Q: The target is small, acid-soluble spore protein N from Bacillaceae.

Target sequence: MPYNKNKQQAFQAAQQAYVQLEEAFQQLDEESPDYGHQSKEAHEELNEAEQIIQKAYIVASEHQKRQLDSYSQELAQRKSDLI

Starting binder: SNIIGVEPLIPIIIYPTPGVEIDDDELDRLSEMLKKIILEAAKKMSMKELREFVRKLISKYLGKFAVQVLVKRRAITKGGTKEEIFRLKLPPLN

Predicted starting complex, target first:
């Protein structure tokens, strides 16, 4: 599979991963019988988003790096909330 | 109003459009300008007002592209503090 090295495409992938994860967290329901599965899936999506953000960081502009740092900080907070 | 904070992290995802080119650094600067404008609007507008404001703003500056915008904010309700998410997906204009 081709490795994406385009700076803008890598940044867009990181933004999309963050947006999708935030929507997944918004839909988590602790009262659902499926909460355990939903929480595990959200954790896996979070790990994947971290990897996408790390890859985007390598090629990011200084301005984009500040945004990626903010995404990473929010992911770390969400990861802590899943315990 | 009841809005007590807006998350300053406002993703604006700009999808490629065939035949439309823009410098990556210029796109980044434009996105940051738009984020600041959206942040201020999100502090004071209802969700309905914000949707129309953002739609018009994106159409003016990024109308050639398909765009997503996500805004998170906090509001006080009778039951306490609530997190609100606004998401807008716009196709490109003709």

A: Every structure and outcome here is a computed prediction, with no experimental check.

Q: What do the binder mutations p.Ile13Glu, p.Asp28His and p.Lys72Tyr do?

A: They bring a large predicted loss. In the starting binder, Ile13 on strand 1 rests against target Gln15 and Gln16, Lys72 on strand 2 forms salt bridges with target Glu22 and Glu74, and Asp28 on helix 1 hardly reaches the target. The variant cannot be placed reliably, so lost packing and charge pairing are only possible causes.

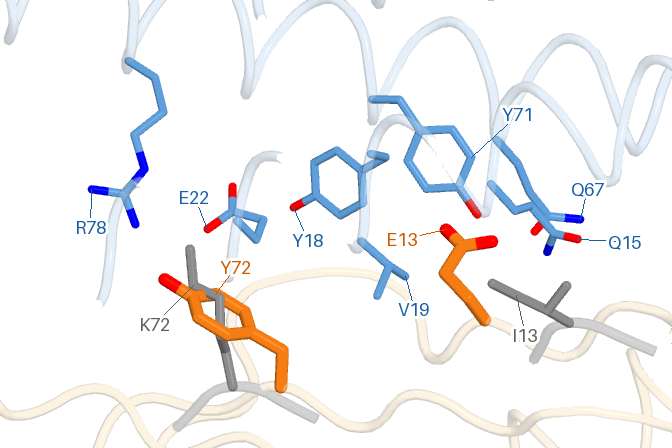
Mutations p.Ile13Glu and p.Lys72Tyr are overlaid on the earlier pose near target Gln15 and Glu22, with old side chains gray, new ones orange and target residues blue. Dashes in these pictures mark polar contacts in a single prediction; only those that persist from model to model count as bonds in the text.

Q: From the start again, what about p.Asp28Glu, p.Gln68Lys and p.Arg87Phe?

A: This design is far more likely to bind, by the model, and becomes the running best. The longer Glu28 reaches target Gln8 and hydrogen-bonds to Gln64. On strand 3, Phe87 gives up arginine's salt bridge to target Glu23 but lies across Val19, Glu22, Glu23 and Gln26. Position 68 on strand 2, previously peripheral, now pairs with target Glu23 and touches Val19. Broader packing with the charge pairing preserved may explain the gain, though no mutation is isolated.

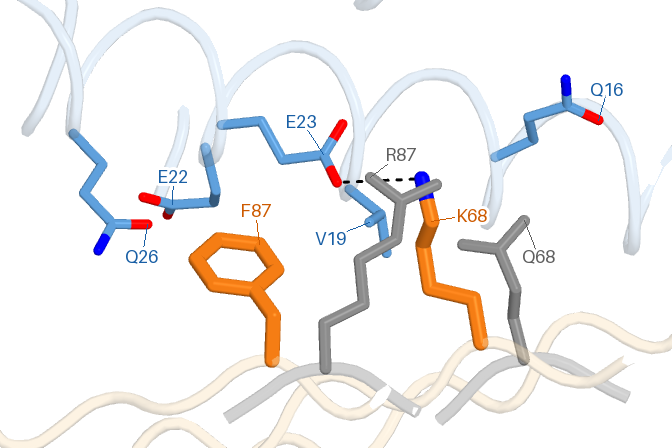
Mutations p.Arg87Phe and p.Gln68Lys appear with target Val19, Glu22, Glu23 and Gln26.

Q: And adding p.Leu9Ile and p.Ile14Leu?

A: That is a predicted gain, and both join the running best. In the binder's loop, Ile9 keeps leucine's contacts with target Ser70, Tyr71 and Glu74 but leaves Tyr18. Position 14 on strand 1 goes from grazing target Gln12 to making a backbone hydrogen bond with it. Both swaps stay hydrophobic, so the benefit may lie in how the strand sits.

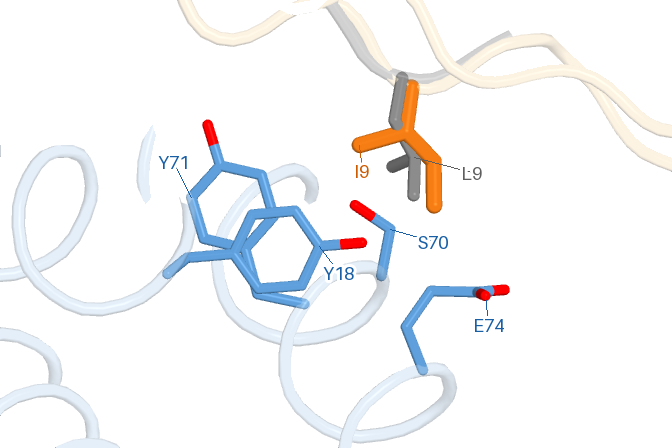
Mutation p.Leu9Ile is shown with target Tyr18, Ser70, Tyr71 and Glu74.

Q: How do p.Ile13Thr and p.Lys72Tyr compare with that?

A: The model makes binding far less likely, so neither is kept. Ile13 lies against target Gln12, Gln15 and Gln16, and threonine offers less nonpolar surface. Tyrosine lacks the charge Lys72 presents to target Glu22 and Glu74. Either could matter, but there is no dependable pose to inspect.

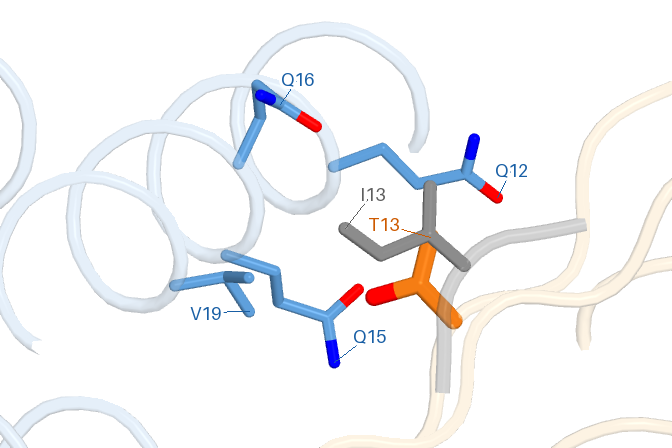
Mutation p.Ile13Thr is overlaid on the earlier pose beside target Gln12, Gln15 and Gln16.

Q: What comes of p.Ile9Leu, p.Asp24Glu and p.Leu27Gln?

A: A large predicted loss, and the running best stands. On helix 1, Asp24 and Leu27 both touch target Gln8. Glu24 adds a hydrogen bond to target Gln64, and Gln27 bonds to target Gln8 and Gln12. However, the binder shifts, Leu9 has no stable partner, and binder Pro11 leaves target Gln15 and Val19. The new hydrogen bonds apparently do not repay the lost packing.

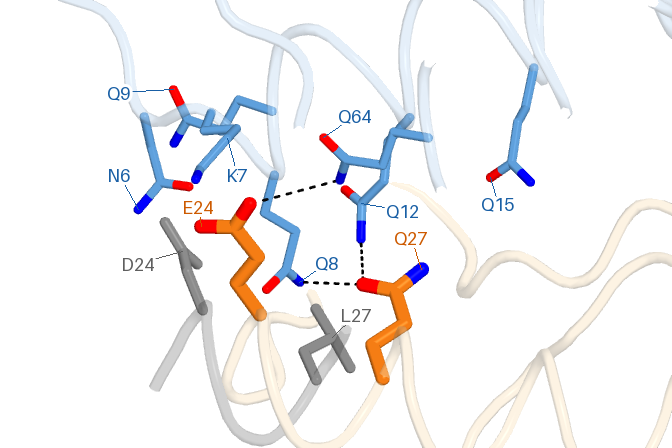
Mutations p.Asp24Glu and p.Leu27Gln appear with target Gln8, Gln12 and Gln64.

Q: What if the step is p.Ile12Asn with p.Glu83Tyr?

A: It is far less likely to bind, by the model, and is dropped. Ile12 on strand 1 only brushes target Gln15. Glu83 on strand 3 pairs with target Arg78, although it sits near the acidic Glu22 and Glu74. Tyrosine would remove attraction and repulsion alike, and with the placement uncertain, the cause stays open.

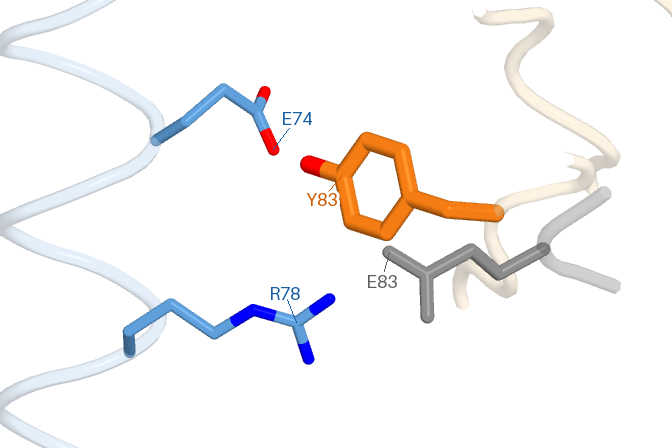
Mutation p.Glu83Tyr is overlaid on the earlier pose near target Glu74 and Arg78.

Q: How about p.Tyr15Lys and p.Lys89Phe?

A: Predicted binding is about unchanged, so the running best stays. On strand 1, Lys15 loses tyrosine's hydrogen bond to target Gln16. On strand 3, Phe89 trades a salt bridge with target Glu23 for packing against Val19 and Glu23. The effects may each be small, or they may cancel.

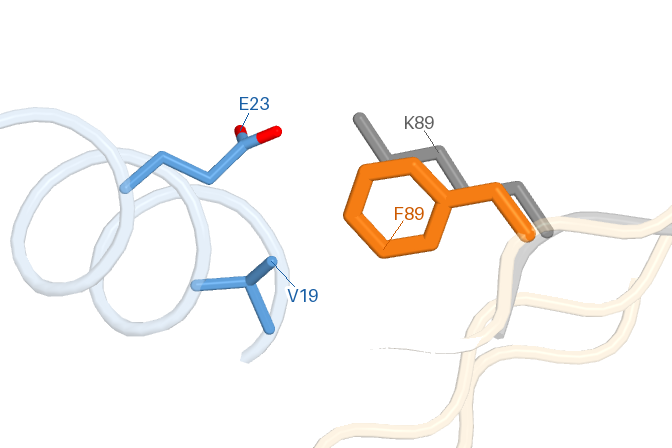
Mutation p.Lys89Phe is shown with target Val19 and Glu23.

Q: What happens with p.Leu27His, p.Lys72Asn and p.Arg74Tyr?

A: The predicted loss is large, and none carries forward. Binder Lys72 and Arg74, both on strand 2, form salt bridges with target Glu74, while Leu27 touches target Gln8. Removing both positive charges plausibly leaves that acidic patch unmatched, though the variant has no reliable pose to confirm it.

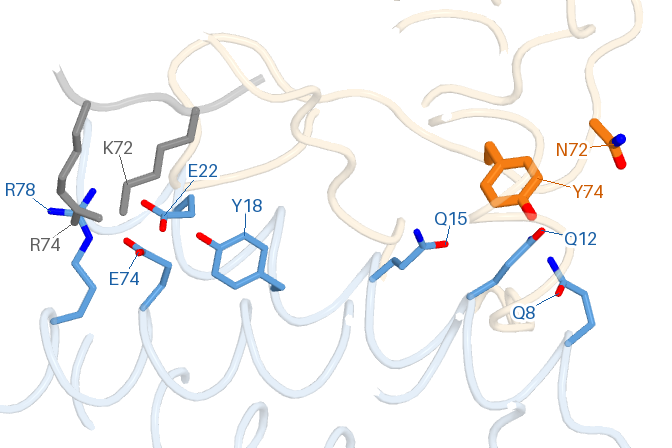
Mutations p.Lys72Asn and p.Arg74Tyr are overlaid on the earlier pose near target Glu22, Glu74 and Arg78.

Q: And p.Ile12Glu with p.Leu14Thr, on strand 1?

A: Binding becomes far less likely, by the model, and the pair is discarded. Ile12 scarcely meets target Gln15, and Leu14 makes a backbone hydrogen bond with target Gln12, so the contacts explain little. No clear pose emerges. Perhaps these hydrophobic side chains support the binder's own fold.

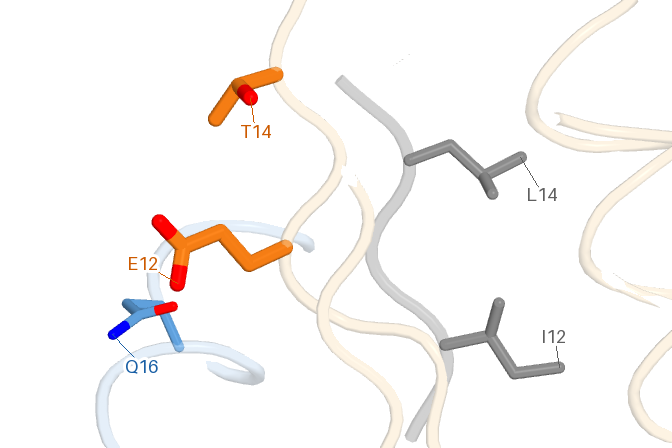
Mutations p.Ile12Glu and p.Leu14Thr are overlaid on the earlier pose with target Gln16.

Q: Where do p.Leu27Gln and p.Lys72Arg lead?

A: To a large predicted loss, leaving the running best in place. Arg72 retains the salt bridges to target Glu22 and Glu74. Gln27 only skims target Gln8, where leucine rests against it, and binder Tyr15 and Lys68 lose their hydrogen bonds to target Gln16. Other contacts appear, so the cause is unclear, but keeping the charge at 72 does not protect this variant.

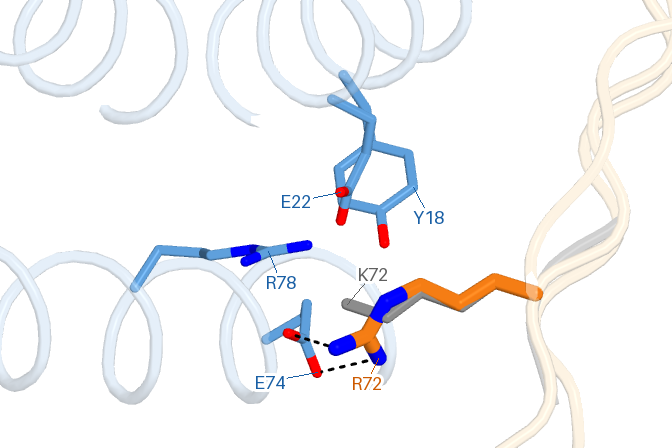
Mutation p.Lys72Arg appears with target Tyr18, Glu22, Glu74 and Arg78.

Q: What do p.Glu28Tyr and p.Ile85Tyr give?

A: A design far less likely to bind, by the model, which is set aside. In the running best, Glu28 pairs with target Lys7 and hydrogen-bonds to Ser61, whereas Tyr28 leans on target Tyr3. On strand 3, Tyr85 adds a hydrogen bond to target Gln26 but loses isoleucine's contact with Glu22. The missing salt bridge may contribute.

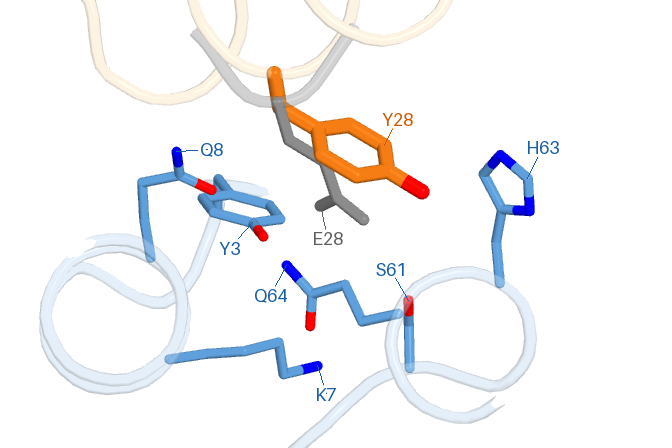
Mutation p.Glu28Tyr is shown with target Tyr3, Lys7 and Ser61.

Q: What about p.Leu70Val, p.Lys72Arg and p.Phe87Asn together?

A: They are rejected, with a large predicted loss. Leu70 on strand 2 covers target Tyr18, Val19 and Glu22, and binder Phe87 covers an overlapping patch. Arginine keeps the charge at 72, but the smaller valine and asparagine probably thin this packing. The variant's position is too uncertain to tell.

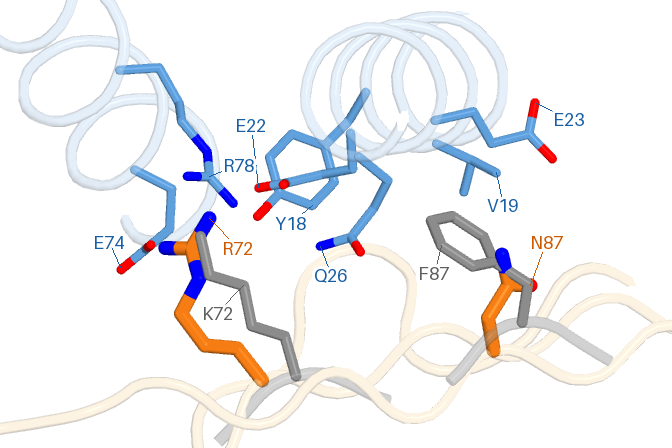
Mutations p.Lys72Arg and p.Phe87Asn are overlaid on the earlier pose near target Val19, Glu22, Glu23 and Glu74.

Q: And p.Glu28Ser with p.Lys68Asn?

A: This step is a large predicted loss and is not kept. Ser28 meets target His63 instead of Lys7 and Ser61, and Asn68 loses lysine's hydrogen bond to target Gln16. The binder moves, taking its Ile9 off target Ser70, Tyr71 and Glu74. The longer, charged side chains may help hold the original alignment.

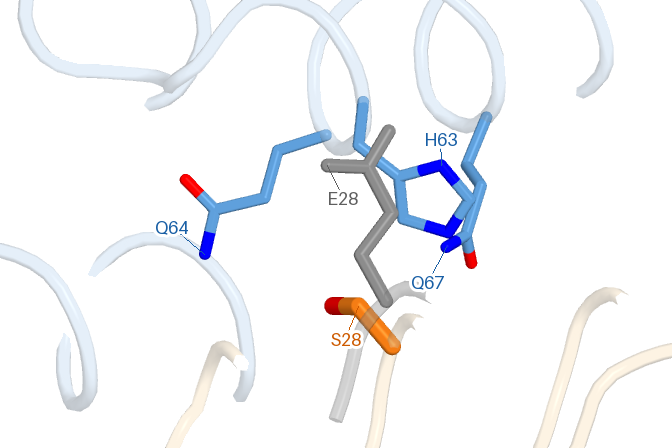
Mutation p.Glu28Ser appears near target His63, Gln64 and Gln67, with the old binder overlaid on the new pose.

Q: How does the binder fare with p.Pro11Tyr and p.Glu32Tyr?

A: By the model it is far less likely to bind, so the running best holds. Pro11, in the loop, nestles among target Gln15, Tyr18, Val19 and Tyr71, and binder Glu32 on helix 1 hydrogen-bonds to target Gln67. Tyrosine may be too bulky for proline's place, but its contacts cannot be read with confidence.

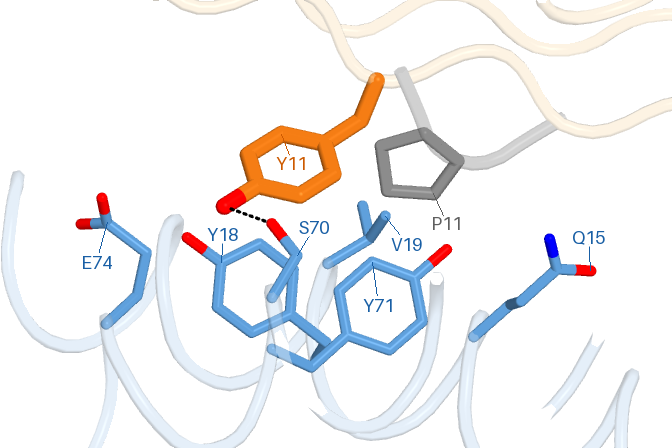
Mutation p.Pro11Tyr is shown with target Gln15, Tyr18, Val19 and Tyr71.

Q: What follows from p.Pro11His and p.Ile85Thr?

A: Another large predicted loss, so both are dropped. Histidine may fit poorly in proline's niche, and threonine may weaken the contact Ile85 makes with target Glu22 and Gln26. Without a trustworthy pose, both remain guesses.

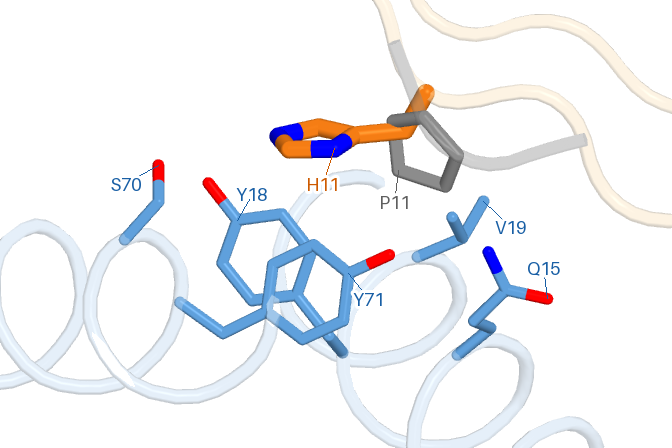
Mutation p.Pro11His appears among target Gln15, Tyr18, Val19 and Tyr71.

Q: And p.Asp24Ser, p.Lys72Asn and p.Phe87Asn?

A: This variant is far less likely to bind, by the model, and goes no further. Its placement is unresolved. Asp24 merely touches target Gln8, so losing the salt bridges of binder Lys72 and the broad surface of Phe87 seems the likelier cause.

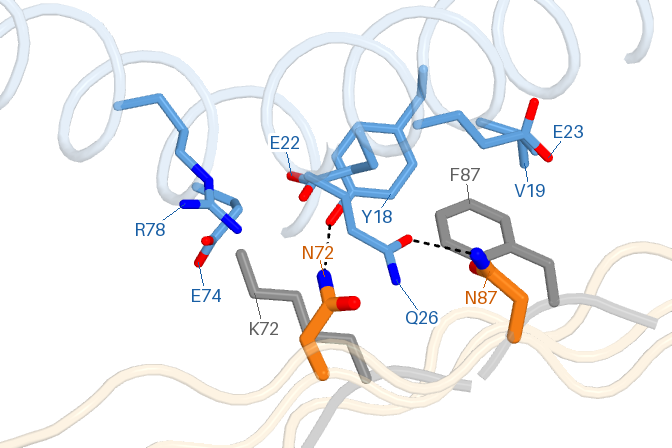
Mutations p.Lys72Asn and p.Phe87Asn are shown with target Val19, Glu22, Gln26 and Glu74.

Q: What is the effect of p.Ile12Asn, p.Ser31Leu and p.Lys72Asn?

A: A large predicted loss leaves the running best as it is. Ile12, and Ser31 on helix 1, have little contact with the target. No firm pose results; the missing charge at 72 is a plausible reason, though a polar residue at 12 could also unsettle the fold.

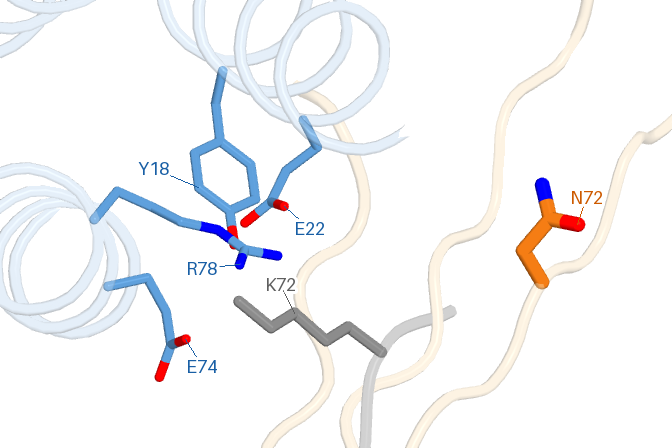
Mutation p.Lys72Asn is overlaid on the earlier pose beside target Glu22, Glu74 and Arg78.

Q: How do p.Pro11Ile and p.Glu32His turn out?

A: The design is about as likely to bind, by the model, and is not adopted. Ile11 touches the same target residues as proline, suggesting that an aliphatic side chain fits where aromatic ones may not. His32 exchanges glutamate's hydrogen bond to target Gln67 for contact with His63.

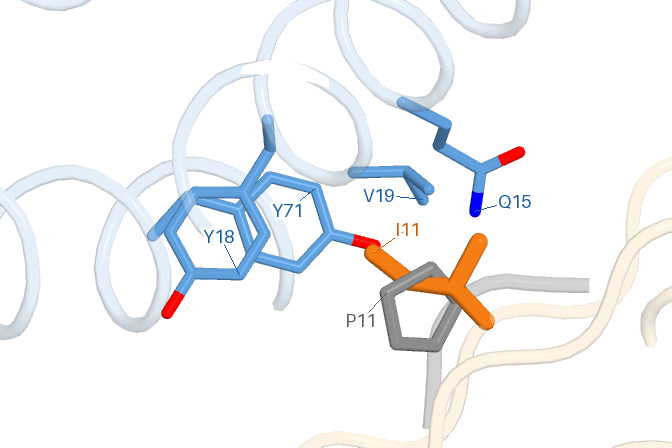
Mutation p.Pro11Ile appears with target Gln15, Tyr18, Val19 and Tyr71.

Q: What about p.Lys35Tyr and p.Leu70Met?

A: They give a predicted gain and enter the running best. On helix 1, Tyr35 rests against target Gln67 as lysine does, and Met70 keeps leucine's contacts with target Tyr18, Val19 and Glu22. Elsewhere, binder Ile9 reaches target Tyr18, while hydrogen bonds to target Gln16 and Gln67 are lost. A flat ring or flexible methionine may fit more closely, but the contacts do not settle it.

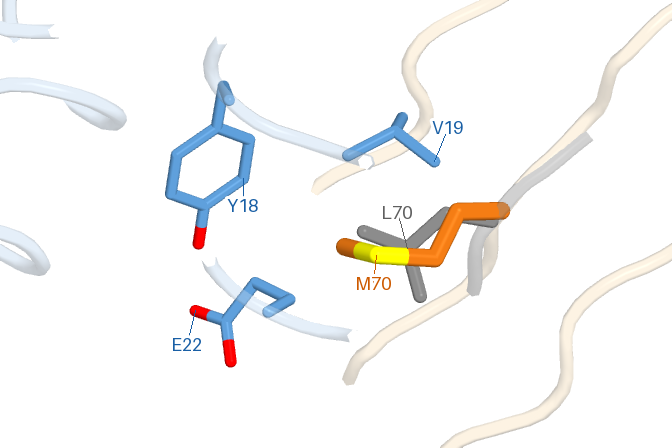
Mutation p.Leu70Met is shown with target Tyr18, Val19 and Glu22.

Q: Which design is best overall?

A: That one, which is far more likely to bind than the start, by the model. It carries p.Leu9Ile, p.Ile14Leu, p.Asp28Glu, p.Lys35Tyr, p.Gln68Lys, p.Leu70Met and p.Arg87Phe, and its interface is predicted with confidence.

Final binder: SNIIGVEPIIPIILYPTPGVEIDDDELERLSEMLYKIILEAAKKMSMKELREFVRKLISKYLGKFAVKVMVKRRAITKGGTKEEIFFLKLPPLN

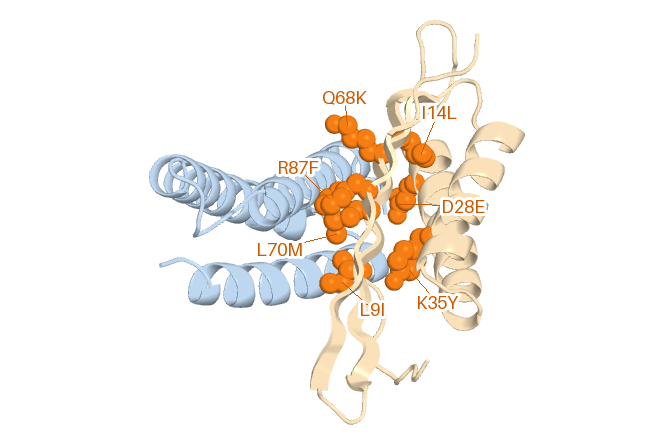
The final complex shows the target in pale blue and the binder in pale orange, with side chains that differ from the start as orange spheres.

Q: So what does this target want from a binder?

A: The predictions favor nonpolar side chains laid against its helices. Binder Ile9 and Pro11 cover target Tyr18 and Tyr71, Ile13 lies along target Gln12, Gln15 and Gln16, and binder Met70 and Phe87 share target Val19 and Glu22. From helix 1, Leu27 meets target Gln8 and Tyr35 meets target Gln67. They also favor matched charges: binder Lys72 and Arg74 at the acidic patch around target Glu74, Glu83 at target Arg78, and Glu28 at target Lys7.

They disfavor aromatic rings at binder position 11, polar replacements at 12, 13, 14 or 27, asparagine at 87, and removing the charge at 28 or 72. Every step combines mutations, so each of these preferences is an inference.